A minibinder against a cytoplasmic protein from Bacillota

The starting design is a 90-residue minibinder that lays three strands and its C-terminal tail against a cytoplasmic protein from Bacillota, covering a helix and neighbouring loops.

Target sequence: MKIRDLLPIGSIVRLKDGEKRLMINGIMQSDASGDGKEYNYLGILYPEGHIGDQFQYLFNHEDIKEIVFRGYEDIERTEFLDKLTKLYEQ

Starting binder: GSIIIIVIDKDGNEVTGTIPLDAPEITATLENDDVKAFVTLKILKEDGEYLVKIKVRDLNDGTVSQTIILLPPDDDEDPPTVRIRIQRVV

Computed backbone of the complex, before any changes:
């Protein structure tokens, strides 16, 4: 998955293994179980928001079955993702 | 340029360190009586700005946190400060 093709934060999705909606509030996050294991997204419950650390979900783009709402995009986001891409290619 | 990193563990204990931004990757251990944290930075300097990916591992319990932040130019004696809360992501 190219970083520039990630969904914007604020996007609302459903995963293949569930019906609950998640809102994406982070990208390129690591899980606690090991170095170098990165996921495309960190999600929280929609509409509840952040209600505790145990209700945060790491997943990849291929885990998404439905994009319910695509979040906000602008030039500032595009420029950030371009820089993030360069950081990962170093 | 330098960055001040404050790591906050799940119990609210803090450790602080100053890390020079003088290489594309830097590692450091920040330690006091309560917190021992291994910090890895990946750094892109572009257009006078720093994009920094900061990964923090709590060496007491193995939990990991990752933050990606765009920092302003460090052109005076006041280095930017980043606070990183270590949270378990499930």

Binder Leu44 and Leu51 rest on the target helix, with Leu51 against Lys83, Leu84 and Leu87. Binder Glu46, Glu49 and Lys53 form salt bridges to target Lys86, Lys83 and Glu38, respectively. Binder Gln66 hydrogen-bonds to the target loop around Ser30, and the tail lies across target Asp53, Gln56 and Leu58. All structures and outcomes here are computed, and none is confirmed by experiment. Each mutant is a variant of the running best binder, initially this design.

The Leu51→Tyr/Gln87→Leu/Arg88→Met mutant is predicted to bind less strongly and is dropped. It cannot be placed reliably on the target, so its contacts are unknown. A bulky tyrosine may fit poorly where Leu51 meets the target helix, but the two tail replacements near target Asp53 could also be responsible.

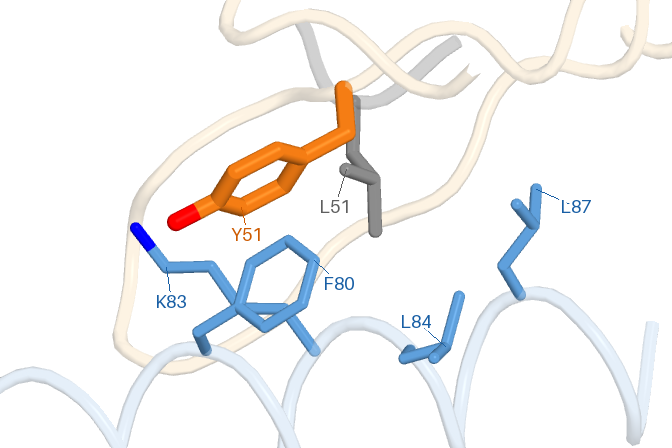
Leu51→Tyr laid onto the earlier pose beside target Phe80, Lys83, Leu84 and Leu87, with the old side chain gray, the new one orange and target residues blue. Only one of the repeated predictions is pictured each time, with dashes for its possible hydrogen bonds; the text counts only contacts that most of the models share.

With the running best as the baseline, Lys42→Ile/Gly62→Asn/Val89→Pro lowers predicted affinity and is not kept. Beforehand, binder Val89 lies against target Gln56 and Leu58, Lys42 grazes target Leu87, and Gly62 has no stable partner. Proline might distort the tail, but the modelled complex is too uncertain to identify a cause.

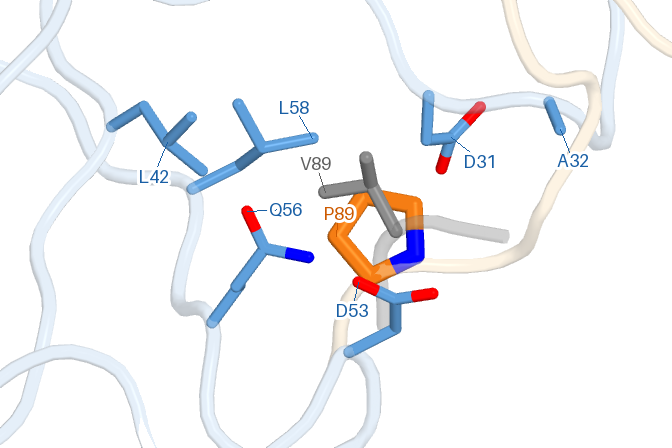
Val89→Pro near target Asp53, Gln56 and Leu58.

Predicted affinity after Lys42→Arg/Pro72→Phe is greatly improved, and both replacements are carried forward. Where lysine only brushes target Leu87, arginine packs against it and hydrogen-bonds to its backbone, a role that suits the broad guanidinium group. Binder Gln66 shifts to target Gln56, while binder Lys55 takes over bonding to target Ser30. Position 72 makes no lasting contact as either residue, although an indirect contribution remains possible.

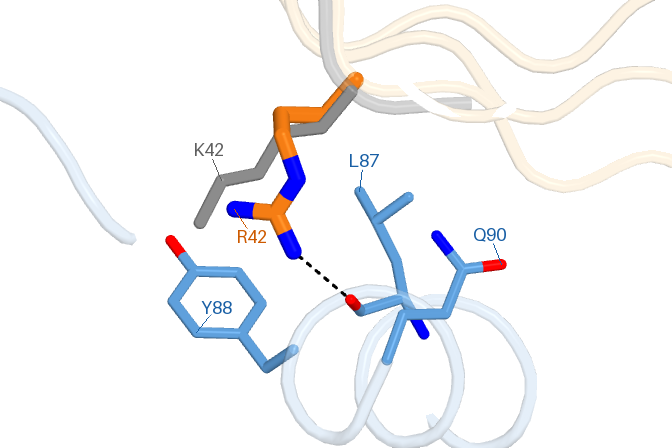
Lys42→Arg beside target Leu87, Tyr88 and Gln90.

The Gln66→Ser mutant is expected to bind less strongly, so glutamine stays. Serine is apparently too short to keep the hydrogen bond to target Gln56. Nearby bonds from binder Lys55 to target Ser30 and from the binder Thr67 backbone to target Gln29 also disappear.

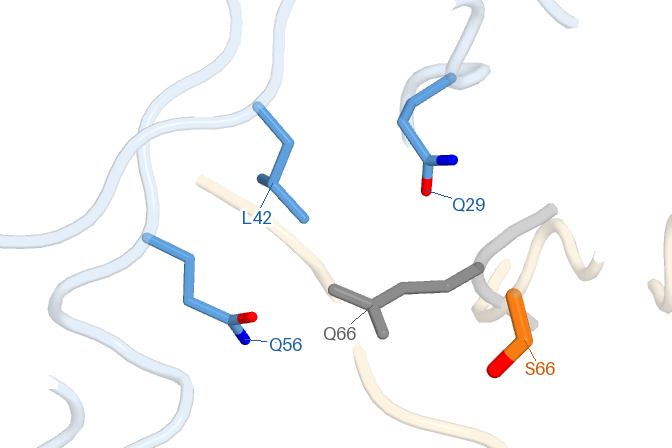
Gln66→Ser with target Gln29, Leu42 and Gln56.

Against the running best, Gln87→Val keeps predicted affinity at about baseline and is not adopted. Both side chains lean on target Asp53, which suggests that this contact does not need the glutamine amide.

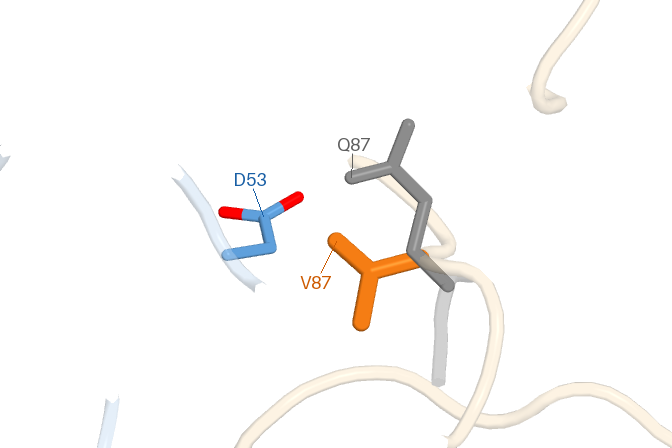
Gln87→Val beside target Asp53.

Computed affinity after Val90→Ala is improved, and the mutant becomes the running best. Either terminal residue only skims target Asp53, Gln54 and Gln56, so local contacts do not explain the gain. Elsewhere, binder Leu71 comes to rest on target Lys83, perhaps through a small shift in pose.

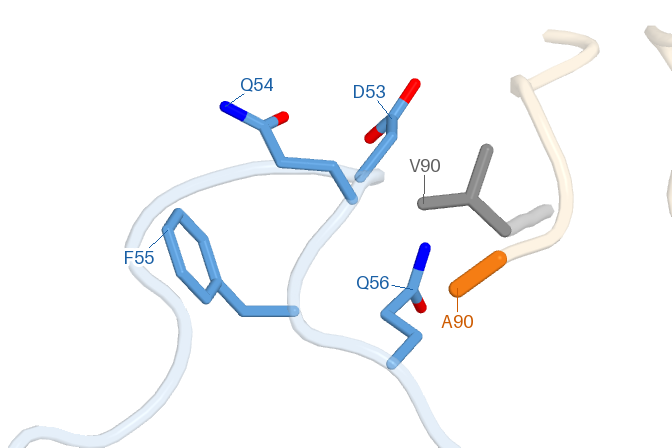
Val90→Ala near target Asp53, Gln54, Phe55 and Gln56.

The Lys10→Glu mutant is predicted to bind much less strongly and is discarded. Neither residue touches the target consistently, though binder Val89 loses its contact with target Leu58. The contacts leave so large an effect unexplained; reversing a charge against this acidic target may introduce longer-range repulsion.

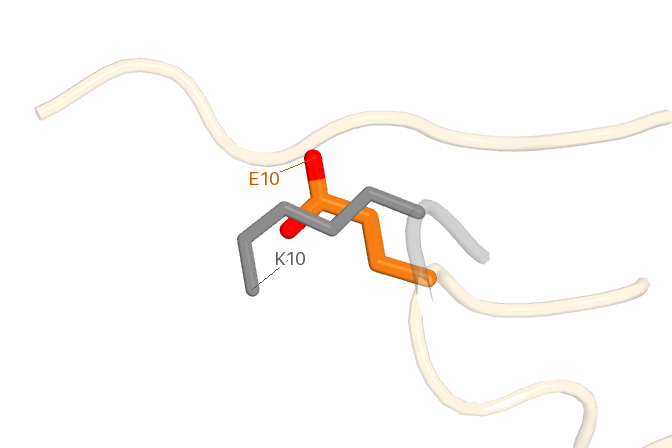
Lys10→Glu, with no target residue close enough to be drawn.

Relative to the running best, Leu44→Val/Glu49→Leu/Arg57→Gln sharply lowers expected affinity and is set aside. No dependable binding arrangement emerges. The replacements shorten a side chain spanning target Lys83, Lys86 and Leu87, remove the charge paired with target Lys83, and alter the residue lying on target Gly34. Any of these could contribute.

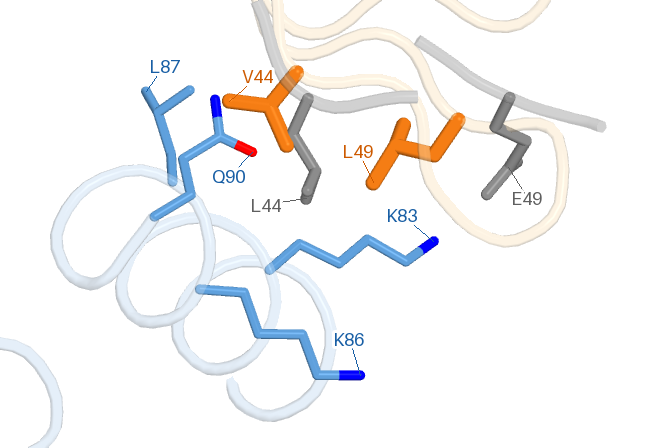
Leu44→Val and Glu49→Leu laid onto the earlier pose beside target Lys83, Lys86, Leu87 and Gln90.

Predicted affinity after Glu46→Lys is greatly reduced, so glutamate is retained. Binder Glu46 lies against target Lys86 and forms a salt bridge with it, whereas lysine puts like charges close together. Binder Leu51 also loses touch with target Phe80. Since this replacement is made alone, it is good evidence that the position favors a complementary charge.

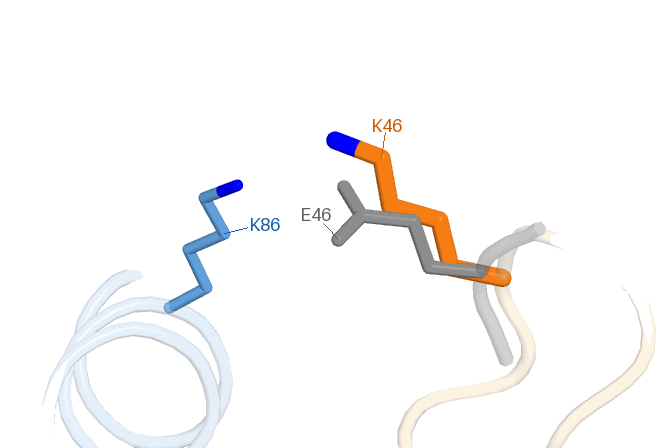
Glu46→Lys beside target Lys86.

The Arg88→Gln mutant is expected to bind less strongly and is not kept. The backbone of binder Arg88 hydrogen-bonds to target Asp53, while glutamine makes only glancing contact with target Ala32 and Asp53. Binder Leu44 and Leu71 also lose some helix contacts, although Leu71 gains target Phe80. Arginine may help by positioning the tail.

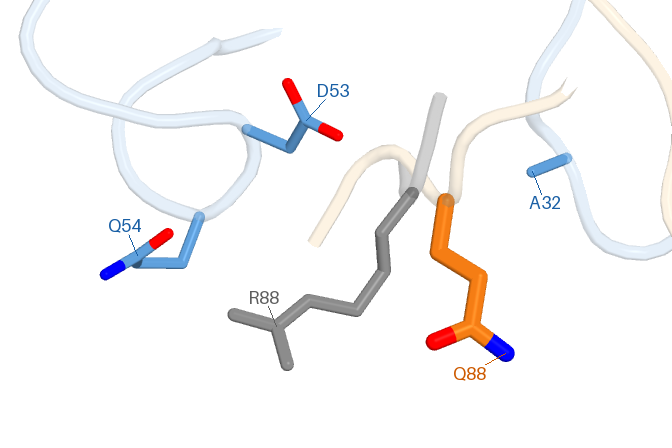
Arg88→Gln near target Ala32, Asp53 and Gln54.

With the running best as the baseline, Lys53→Gln/Lys55→Arg/Gln87→Val greatly lowers modelled affinity and is dropped. Binder Gln53 keeps a hydrogen bond to target Tyr88 but loses the salt bridge to target Glu38 and the bond to the target Met28 backbone. Binder Arg55 adds contacts along the target's Ser30 loop, while binder Arg42 loses its bond to target Leu87. Gln87→Val alone is roughly neutral in an earlier background, so the lysine replacements are the likelier causes.

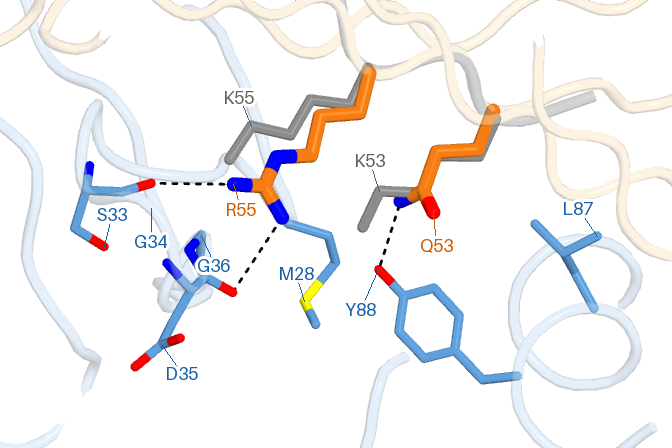
Lys55→Arg and Lys53→Gln with target Met28, Ser33, Gly36 and Tyr88.

Expected affinity after Ser65→Asn/Ile86→Leu/Gln87→Glu is improved, and all three are carried forward. Binder Asn65 keeps serine's contact with target Ala32, and its longer amide side chain bonds to the backbone of target Ser30 and Asp31. Binder Glu87 stays against target Asp53 despite the like charge and adds a hydrogen bond to target Gln56. Position 86 has no regular contact before or after. The new bonds plausibly explain the gain, but their shares cannot be separated.

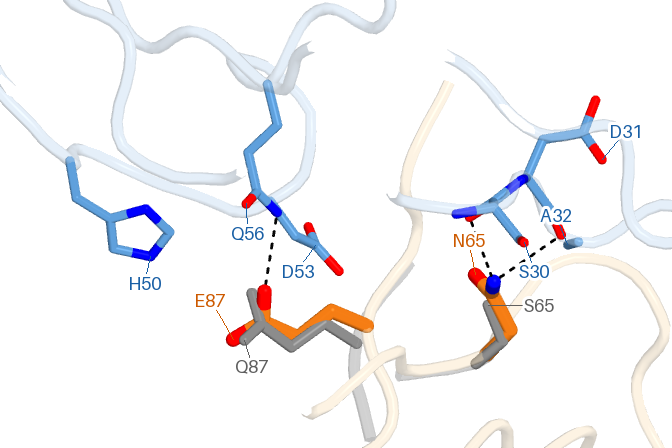
Gln87→Glu and Ser65→Asn with target Ser30, Asp31, Ala32, Asp53 and Gln56.

The Lys53→Ile mutant is predicted to bind more strongly and becomes the running best. It trades lysine's polar links to target Met28, Glu38 and Tyr88 for packing against target Leu84, Leu87 and Tyr88. A branched hydrocarbon seems to suit this hydrophobic helix face well enough to outweigh the lost salt bridge, a compensation that glutamine does not offer. Binder Lys10 also gains a salt bridge to target Asp53, while binder Ile69 leaves target Leu84.

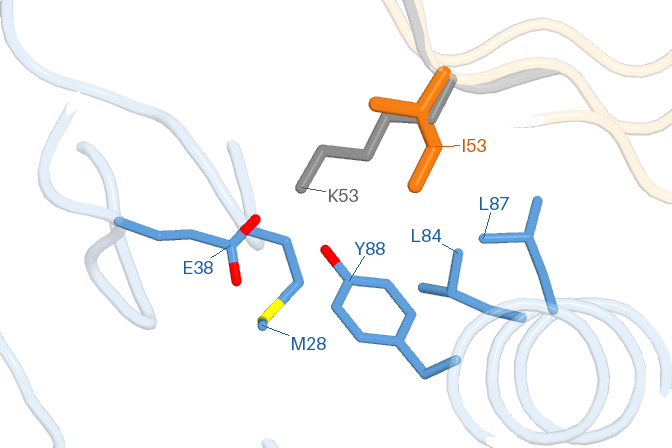
Lys53→Ile among target Met28, Glu38, Leu84, Leu87 and Tyr88.

Compared with the running best, Lys10→Gln/Arg42→Lys sharply lowers predicted affinity and is discarded. Neutral glutamine gives up the salt bridge to target Asp53, and lysine only grazes target Leu87, where arginine covers both it and Tyr88. Binder Glu87 now has its charge close to target Asp53, and other loop contacts are lost. Both replacements are plausible causes, in line with earlier results at these positions.

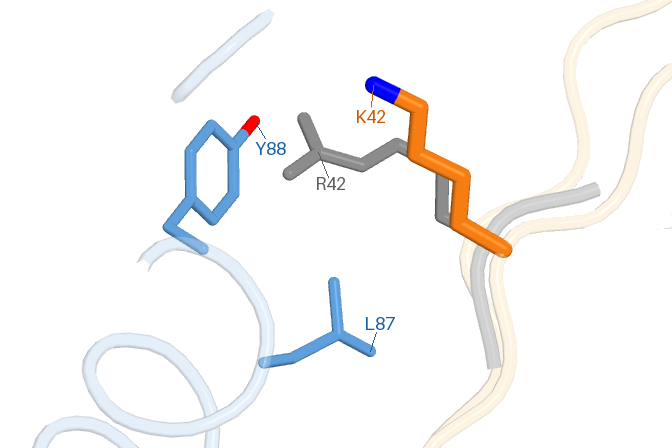
Arg42→Lys beside target Leu87 and Tyr88.

Computed affinity after Ile53→Met/Glu87→Arg/Arg88→Ala is greatly reduced, and none is kept. Methionine retains target Leu87 and Tyr88 but misses Leu84. The tail exchanges its contacts with target Asp53 for hydrogen bonds to target Gln29 and Gln56. Binder Lys10 loses its salt bridge, and binder Asn65 loses part of its hold on the target's Ser30 loop, so the damage may be spread across the interface.

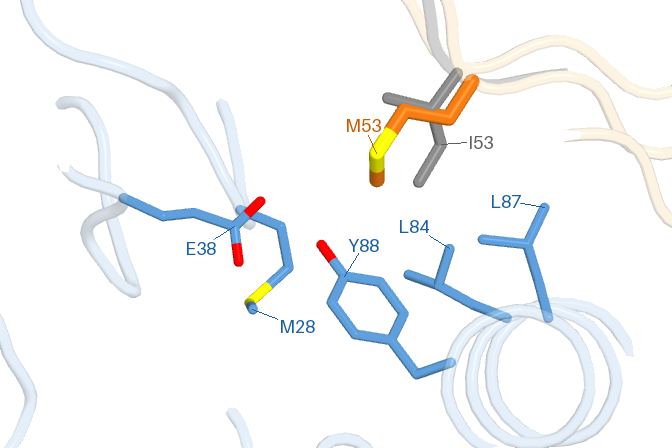
Ile53→Met among target Met28, Glu38, Leu84, Leu87 and Tyr88.

The Thr67→Val/Glu87→Ser mutant is expected to bind much less strongly and is dropped. Valine resembles threonine in shape and still touches target Gln29, but lacks the hydroxyl that bonds to the target Ser30 backbone. Binder Ser87 bonds to target Asp53 instead of Gln56. The binder's Lys10 salt bridge and its Asn65 bond to target Ser30 also vanish. Neither replacement can be blamed alone.

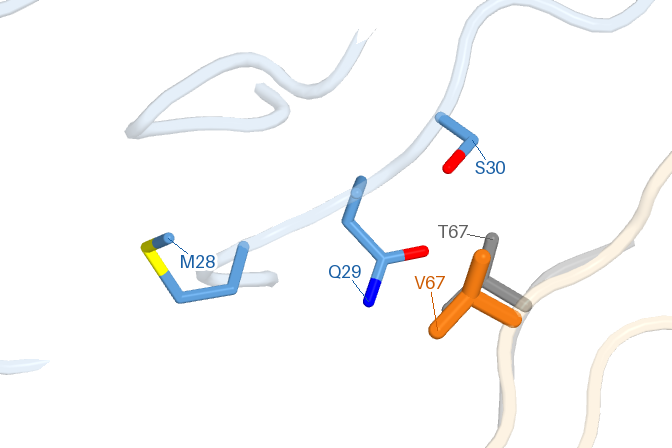
Thr67→Val beside target Met28, Gln29 and Ser30.

The best design overall carries Lys42→Arg/Lys53→Ile/Ser65→Asn/Pro72→Phe/Ile86→Leu/Gln87→Glu/Val90→Ala. It is predicted to bind far better than the start, and its interface is modelled with confidence.

Final binder: GSIIIIVIDKDGNEVTGTIPLDAPEITATLENDDVKAFVTLRILKEDGEYLVIIKVRDLNDGTVNQTIILLFPDDDEDPPTVRIRLERVA

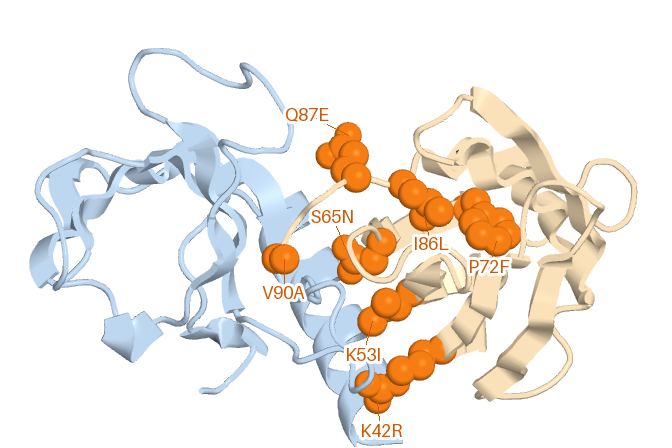
The whole final complex, with the target pale blue, the binder pale orange and side chains that differ from the start as orange spheres.

Against the target helix, the predictions favor a hydrophobic centre with charged edges. Binder Leu44, Leu51 and Ile53 cover the surface around target Leu84, Leu87 and Tyr88, with binder Arg42 alongside and Ile69 on target Phe80. Acidic residues at binder positions 46 and 49 meet target Lys86 and Lys83. Single replacements support Glu46 and Ile53 most directly.

Along the target loops, the predictions favor polar side chains able to reach the backbone around Ser30, as binder Asn65 and Thr67 do, and glutamine over serine at binder position 66. Near target Asp53, Gln56 and Leu58, they favor a binder with a positive Lys10 and a tail of Glu87, Arg88, Val89 and a small Ala90. The clearest things to avoid are charge reversal at binder positions 10 and 46, shortening Gln66 and replacing Arg88. Tyrosine at 51, valine at 44 or 67 and proline at 89 are also suspect, though each is tested only alongside other replacements.